Researcher: Which surface of the target does this minibinder cover? The target is a DUF7782 domain-containing protein from Mycobacteriales, possibly just one domain of it.

Target: MIEEITGAGEEITGPEAQAFLTRRRYLRETSDAELLDKRLSVAPVMLEEHSLPGEEGWQQVGSAVRRPGGPAAVLGVDEVSRALLAGCRGQVPLQTLIELLAGFHGVDPDALATAALPVVREAIGRGILYEAN

Starting binder: QSAEFYELFRRFLDIEDEAIRESRSEEDIDADGGRRRRYPFYFDPKQEAQFLAILRRLYEILRAQ

Modelled complex:
């Protein structure tokens, strides 16, 4: 089972492997409707901005959030997903954050939820978001 | 959405930008000449309190609709 996770036949043991399996189980067992009712929290992460030199100075070409010390815990973000993550403070349901963002941007909340849920699931799987108690 | 809603949401975003701007950054230049800057993605206690107060107010406005 752990060897399948690596795909290379290496043994991965200890707390990180267990945390990964726990997050996978959570995602498998939590429906979209249930997830929208959860109060999620962002882990202590770094925002990473990537820029390239251009004719008029630095031009930003990407953004990501990263857990400290782990390249496997990186999630690319745009302006909308960054704001969503910033709002994940364990205080309001995910659906509420989606509705706030949709209202601000003048978009259909159901369409935004459809777009945001895969991003939220990826963030949970990478340990960037977690369910607050 | 009301003008109050947009003003509060703007302030919500501004607190995040302020926290980033006030943080100490780490910077690397990669092999292709690209720049990567890293900022803590968290607030100090004052910023956290302001952020949560705005979030709660936005939630109240949304629920009243």

Modeller: It covers an exposed strand edge and the helices beside it. The binder's second strand pairs with the backbone of target Leu47, Glu49 and Ser51. Its two helices lie over a largely nonpolar patch around target Ala86, Leu100 and Phe104, bordered by Arg82 and Arg89. All structures and binding effects here come from computation, not measurement.

Researcher: Taking that binder as the reference, explain what p.Arg10Trp, p.Gly33Asp and p.Arg36Gln together do to binding.

Modeller: They greatly impair predicted binding. Binder Trp10 rests against target Phe104, but Gln36 loses the arginine's salt bridge to target Glu48, and binder Ile29 leaves target Trp58. Asp33 also brings negative charge toward an already acidic strand. Any of these swaps could be responsible.

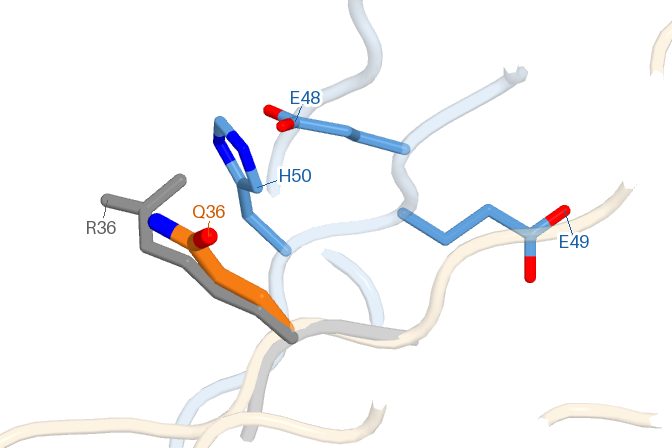
The p.Arg36Gln swap near target Glu48, Glu49 and His50, with the old side chain gray, the new one orange and target residues blue. These views use one predicted model apiece and draw its polar contacts as dashes; the discussion ignores those that don't recur across predictions.

Researcher: Say what p.Tyr59Val does to the interaction.

Modeller: It tightens the modelled interaction, so this mutant becomes the reference. On the binder's second helix, Tyr59 touches target Val92 and Thr96, whereas valine keeps only Thr96. A lost contact doesn't explain a gain, though a compact side chain may let the helix settle more easily.

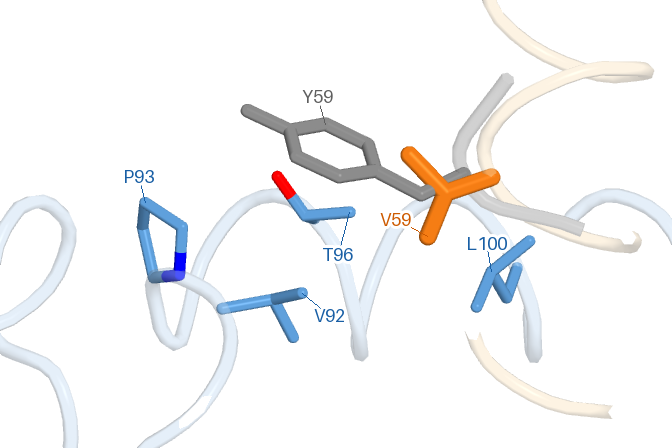
The p.Tyr59Val swap beside target Val92, Pro93, Thr96 and Leu100.

Researcher: Is pairing p.Asp17Pro with p.Phe43Tyr favourable or unfavourable?

Modeller: Unfavourable, by prediction. Binder loop residue 43 lies against target Arg89 with either ring. Pro17, however, gives up the aspartate's salt bridge to target Arg82, which binder Arg21 now approaches with a like charge. Proline also tends to disrupt helices, making it the likelier culprit, though it isn't tested alone.

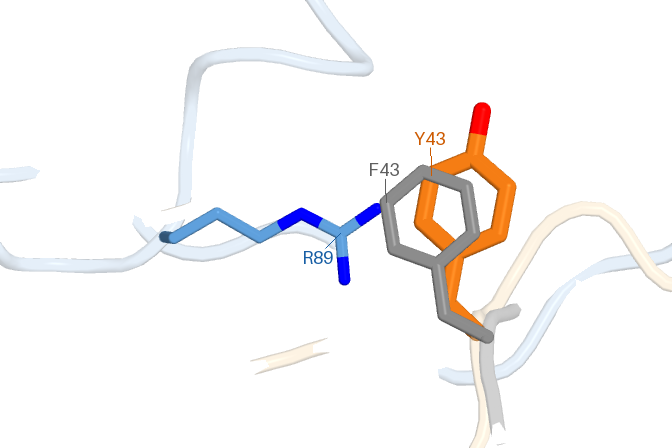
The p.Phe43Tyr swap next to target Arg89.

Researcher: Do p.Arg35Lys and p.Leu58Phe strengthen or weaken binding?

Modeller: They are predicted to weaken it sharply. Binder Lys35 keeps the contacts with target Ser51 and Trp58, and Phe58 still meets target Leu100. The losses lie along the binder's first helix and tip, at target Arg82, Gly103 and Phe104. Perhaps the larger ring displaces that helix.

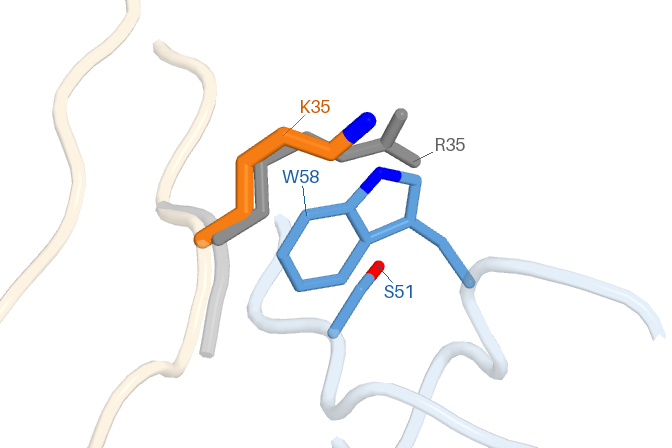
The p.Arg35Lys swap with target Ser51 and Trp58.

Researcher: What do p.Gly34Arg and p.Leu55Gln do to binding?

Modeller: They enhance computed binding, and both enter the reference. Binder Gly34 and Leu55 only graze the target in the previous reference. Now Arg34 lies against target His50, and Gln55 hydrogen-bonds to the backbone of target Gly87, a bond leucine's side chain cannot make. Binder Arg35 gains a hydrogen bond to target Ser51, while Asp30 loses one to target His50. Either swap could carry the gain.

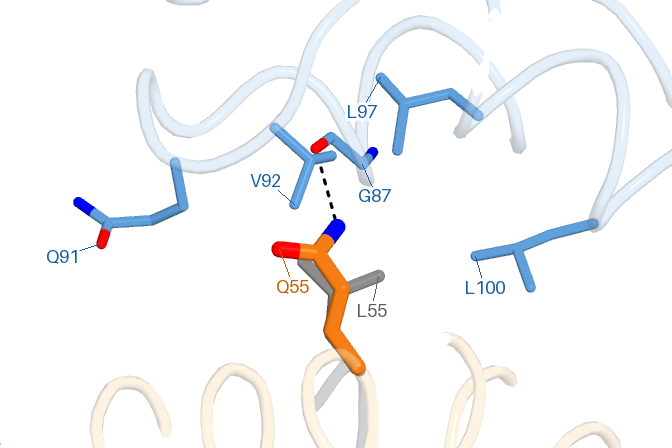
The p.Leu55Gln swap among target Gly87, Gln91, Val92, Leu97 and Leu100.

Researcher: How do p.Tyr6Phe, p.Arg34Ile and p.Leu62Tyr affect the interaction?

Modeller: The predicted interaction holds about steady, and the reference stays. Binder Phe6 still touches target Phe104, and Tyr62 still meets target Glu99 and Leu100. Ile34 keeps target His50 and adds Leu52, suggesting that position 34 may not need a charge.

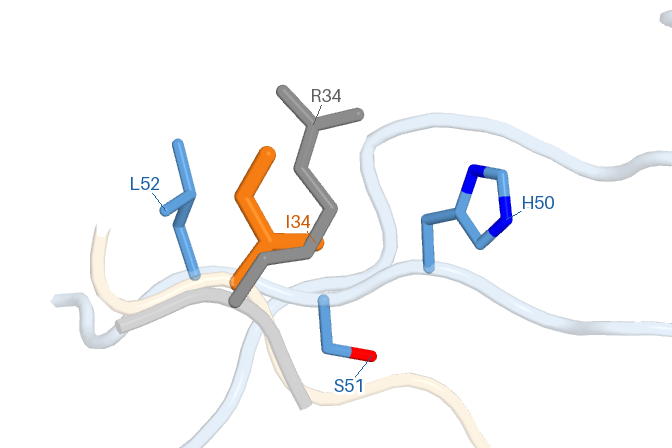
The p.Arg34Ile swap by target His50, Ser51 and Leu52.

Researcher: State whether combining p.Glu16Val, p.Arg36Ile and p.Tyr39Ile is favourable.

Modeller: Favourable in the model, and all three are carried forward. Binder Val16 surrenders a salt bridge to target Arg82. Ile36 still covers target Glu48 and His50, without arginine's positive charge near target Arg66. Ile39 keeps its backbone bond to target Leu47, and binder Arg37 gains a salt bridge to target Glu49. Isoleucine's branched side chain suits strands and may steady the pairing, but the credit can't be divided.

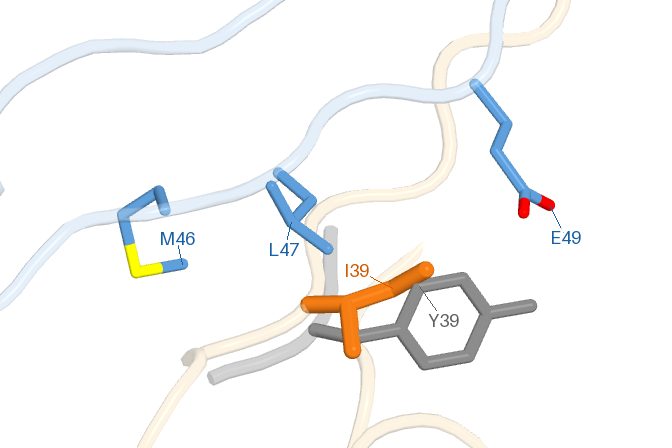
The p.Tyr39Ile swap alongside target Met46, Leu47 and Glu49.

Researcher: Does p.Arg37Tyr strengthen or weaken binding?

Modeller: It is expected to weaken it. Tyrosine keeps the backbone hydrogen bond to target Glu49 but cannot form the salt bridge, and nearby binder Arg34 and Ile39 lose contacts too. As a lone swap, it suggests that the charge pair matters.

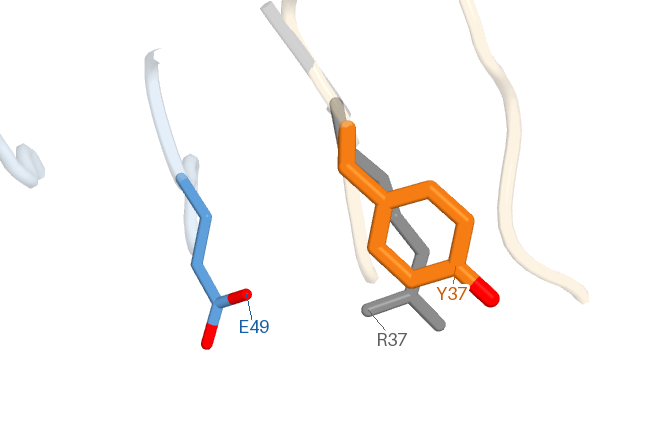
The p.Arg37Tyr swap opposite target Glu49.

Researcher: Explain the effect of p.Arg35Met, p.Arg37Tyr and p.Glu48Gln together.

Modeller: They impair predicted binding. The bridge to target Glu49 goes again, and binder Gln48 reduces a salt bridge with target Arg89 to a hydrogen bond. Met35 retains target Trp58 but fits less closely against Ser51. Since p.Arg37Tyr is unfavourable alone, the other swaps may add little harm.

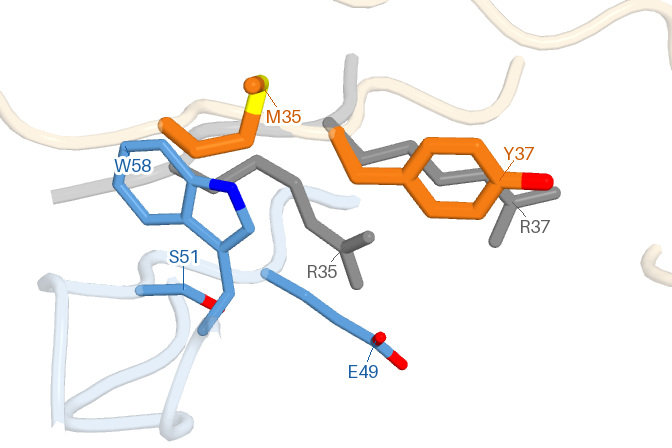
The p.Arg35Met and p.Arg37Tyr swaps with target Glu49, Ser51 and Trp58.

Researcher: What does p.Tyr42Glu do to the interaction?

Modeller: Nothing notable is predicted, so it isn't kept. Neither side chain at this binder loop position contacts the target consistently, which probably explains the tolerance.

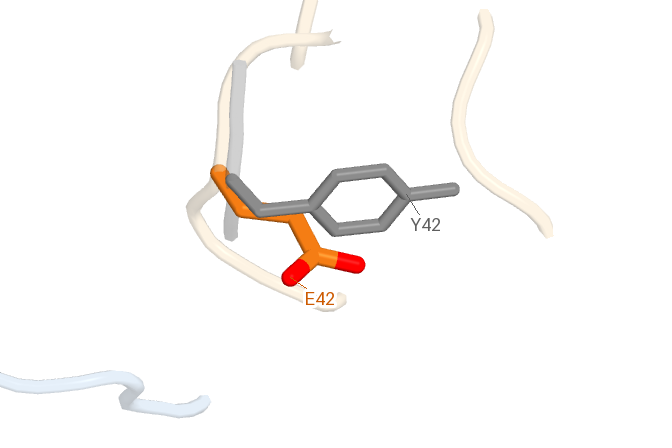
The p.Tyr42Glu swap, with no target residue near enough to draw.

Researcher: Are p.Gly33Val, p.Arg35Gln and p.Ile36His favourable as a set?

Modeller: Strongly unfavourable, as computed. Binder Val33 reaches target Pro53, but Gln35 sits less snugly on target Ser51, and His36 lets go of target Glu48. Glycine can adopt backbone angles that valine cannot, so strain at the start of the binder strand may contribute.

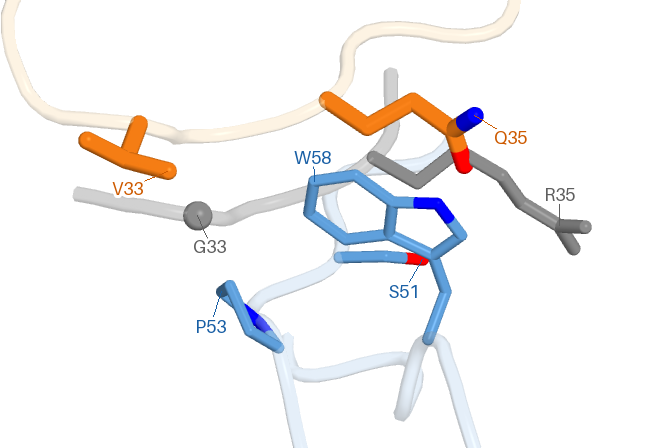
The p.Arg35Gln and p.Gly33Val swaps near target Ser51, Pro53 and Trp58.

Researcher: Would p.Phe9Val, p.Arg34Tyr and p.Arg37Tyr strengthen or weaken binding?

Modeller: They are predicted to weaken it greatly. Binder Phe9 spans target Leu100, Leu101 and Phe104, while valine reaches only Phe104. Tyr34 loses target His50, and Tyr37 again lacks the salt bridge. The drop exceeds that of p.Arg37Tyr alone, plausibly because the nonpolar patch is left underfilled.

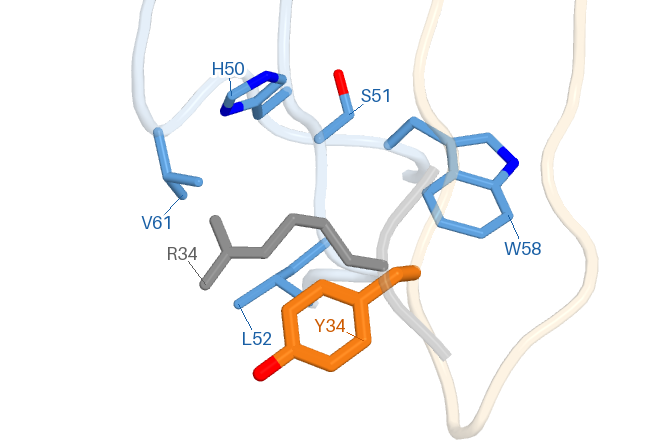
The p.Arg34Tyr swap among target His50, Ser51, Leu52, Trp58 and Val61.

Researcher: What do p.Phe51Leu and p.Leu62Phe do to binding?

Modeller: They leave modelled binding essentially unchanged, and the reference stands. Binder Phe62 keeps target Glu99 and Leu100. Leu51 largely loses the ring's contacts with target Ala86, Gly87 and Arg89, but binder Phe12 and Val16 now touch Ala86, perhaps compensating.

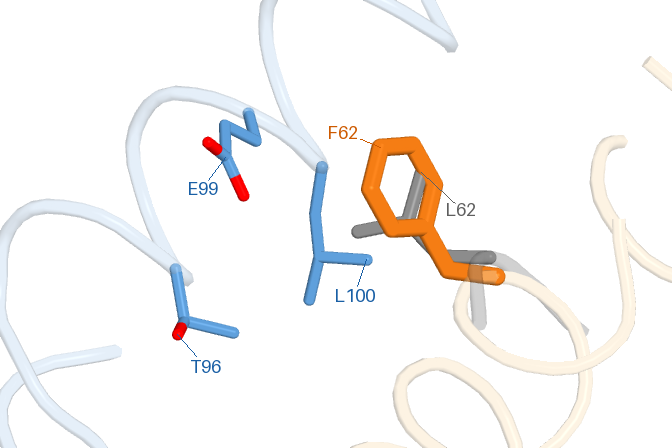
The p.Leu62Phe swap beside target Thr96, Glu99 and Leu100.

Researcher: Say how p.Arg38Met affects the interaction.

Modeller: The interaction is expected to hold much as it is, so the reference keeps arginine. Binder Arg38 forms a salt bridge with target Glu48 but also sits near the positive target Arg66. Methionine removes both attraction and repulsion, which may roughly cancel.

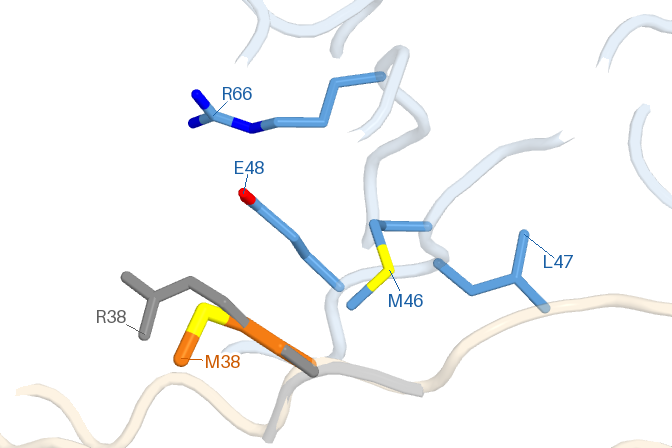
The p.Arg38Met swap near target Met46, Leu47, Glu48 and Arg66.

Researcher: State whether p.Phe12Leu, p.Phe41Leu and p.Val59Tyr are favourable together.

Modeller: The prediction is unfavourable. Binder Leu12 loses a faint touch on target Gly87, and Leu41 keeps target Val45 and Leu47 but no longer reaches Ala86. Tyr59 regains target Val92, yet reverses an earlier favourable swap, so the smaller side chains needn't be to blame.

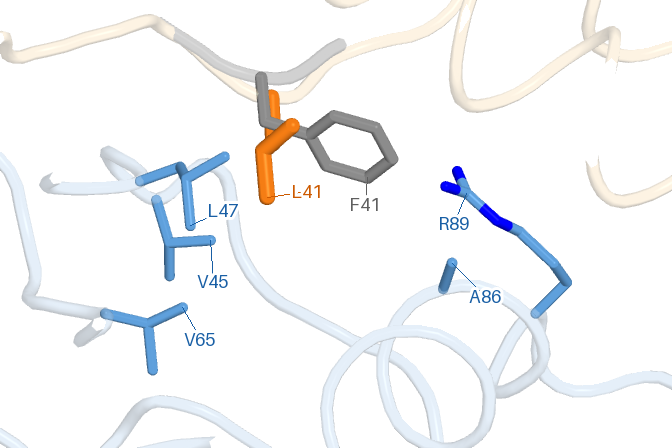
The p.Phe41Leu swap among target Val45, Leu47, Val65, Ala86 and Arg89.

Researcher: Do p.Leu13Tyr, p.Gly33Gln and p.Leu58Ile strengthen or weaken binding?

Modeller: Predicted binding is far weaker. Binder Leu13 touches only target Phe104, whereas tyrosine adds Glu79, Ala83, Leu101 and a hydrogen bond to His105. Gln33 meets target Pro53, and Ile58 keeps target Leu100. These contacts don't explain the loss, though binder Gly33 and Leu58 are both replaced in other poorly faring mutants.

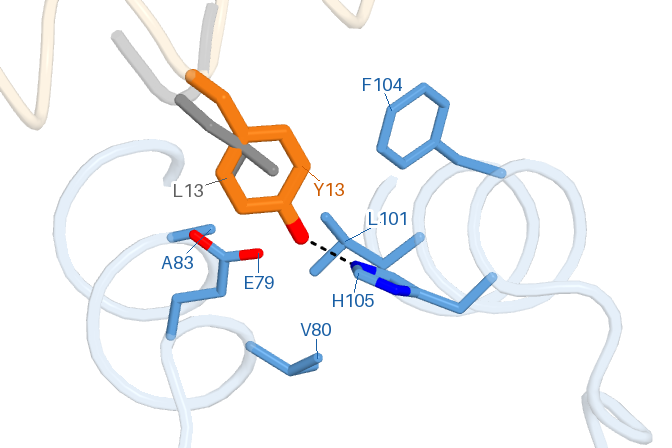
The p.Leu13Tyr swap with target Glu79, Val80, Ala83, Leu101, Phe104 and His105.

Researcher: Explain what p.Phe9Trp does to binding.

Modeller: It impairs computed binding. Tryptophan meets the same target Leu100, Leu101 and Phe104, while neighbouring binder Arg10 slips off Phe104. With valine also faring poorly, albeit alongside other swaps, the site appears to suit phenylalanine's size.

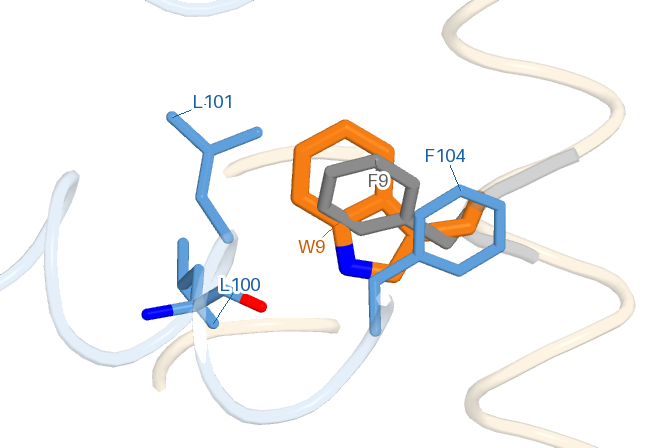
The p.Phe9Trp swap against target Leu100, Leu101 and Phe104.

Researcher: Which design comes out best overall?

Modeller: The one carrying p.Glu16Val, p.Gly34Arg, p.Arg36Ile, p.Tyr39Ile, p.Leu55Gln and p.Tyr59Val. It is predicted to bind far better than the starting binder, with a confidently modelled interface.

Its sequence is: QSAEFYELFRRFLDIVDEAIRESRSEEDIDADGRRIRRIPFYFDPKQEAQFLAIQRRLVEILRAQ

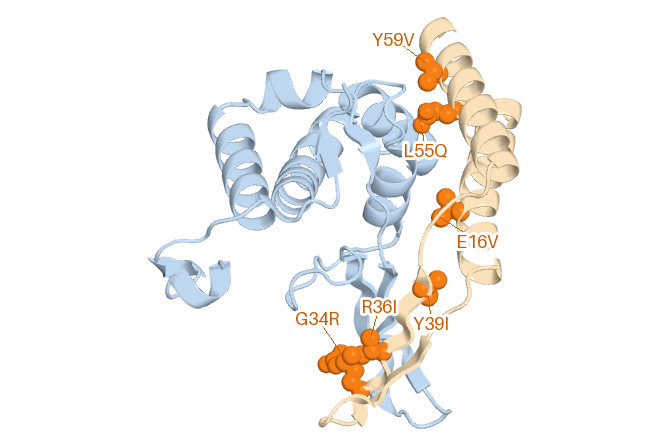
The whole final complex, with the target pale blue, the binder pale orange and side chains that differ from the start as orange spheres.

Researcher: What does this target want from a binder?

Modeller: The predictions favour a strand paired with target Leu47 through Ser51, plus helices covering the patch around Leu100 and Phe104. Single swaps give the clearest guidance: phenylalanine at binder position 9, arginine at 37 facing target Glu49, and compact valine at 59 against target Thr96.

Grouped swaps lend less certain support to branched nonpolar residues at binder positions 16, 36 and 39, a side chain at 34 that reaches target His50, and glutamine at 55 bonding to target Gly87. Binder positions 38 and 42 tolerate the swaps tried, and 62 appears to accept aromatic rings.

The predictions argue against resizing binder Phe9, removing the charge at 37 or putting proline in the first helix. Replacing binder Gly33, Arg35, Phe41 or Leu58 also looks risky, although none of those is changed alone.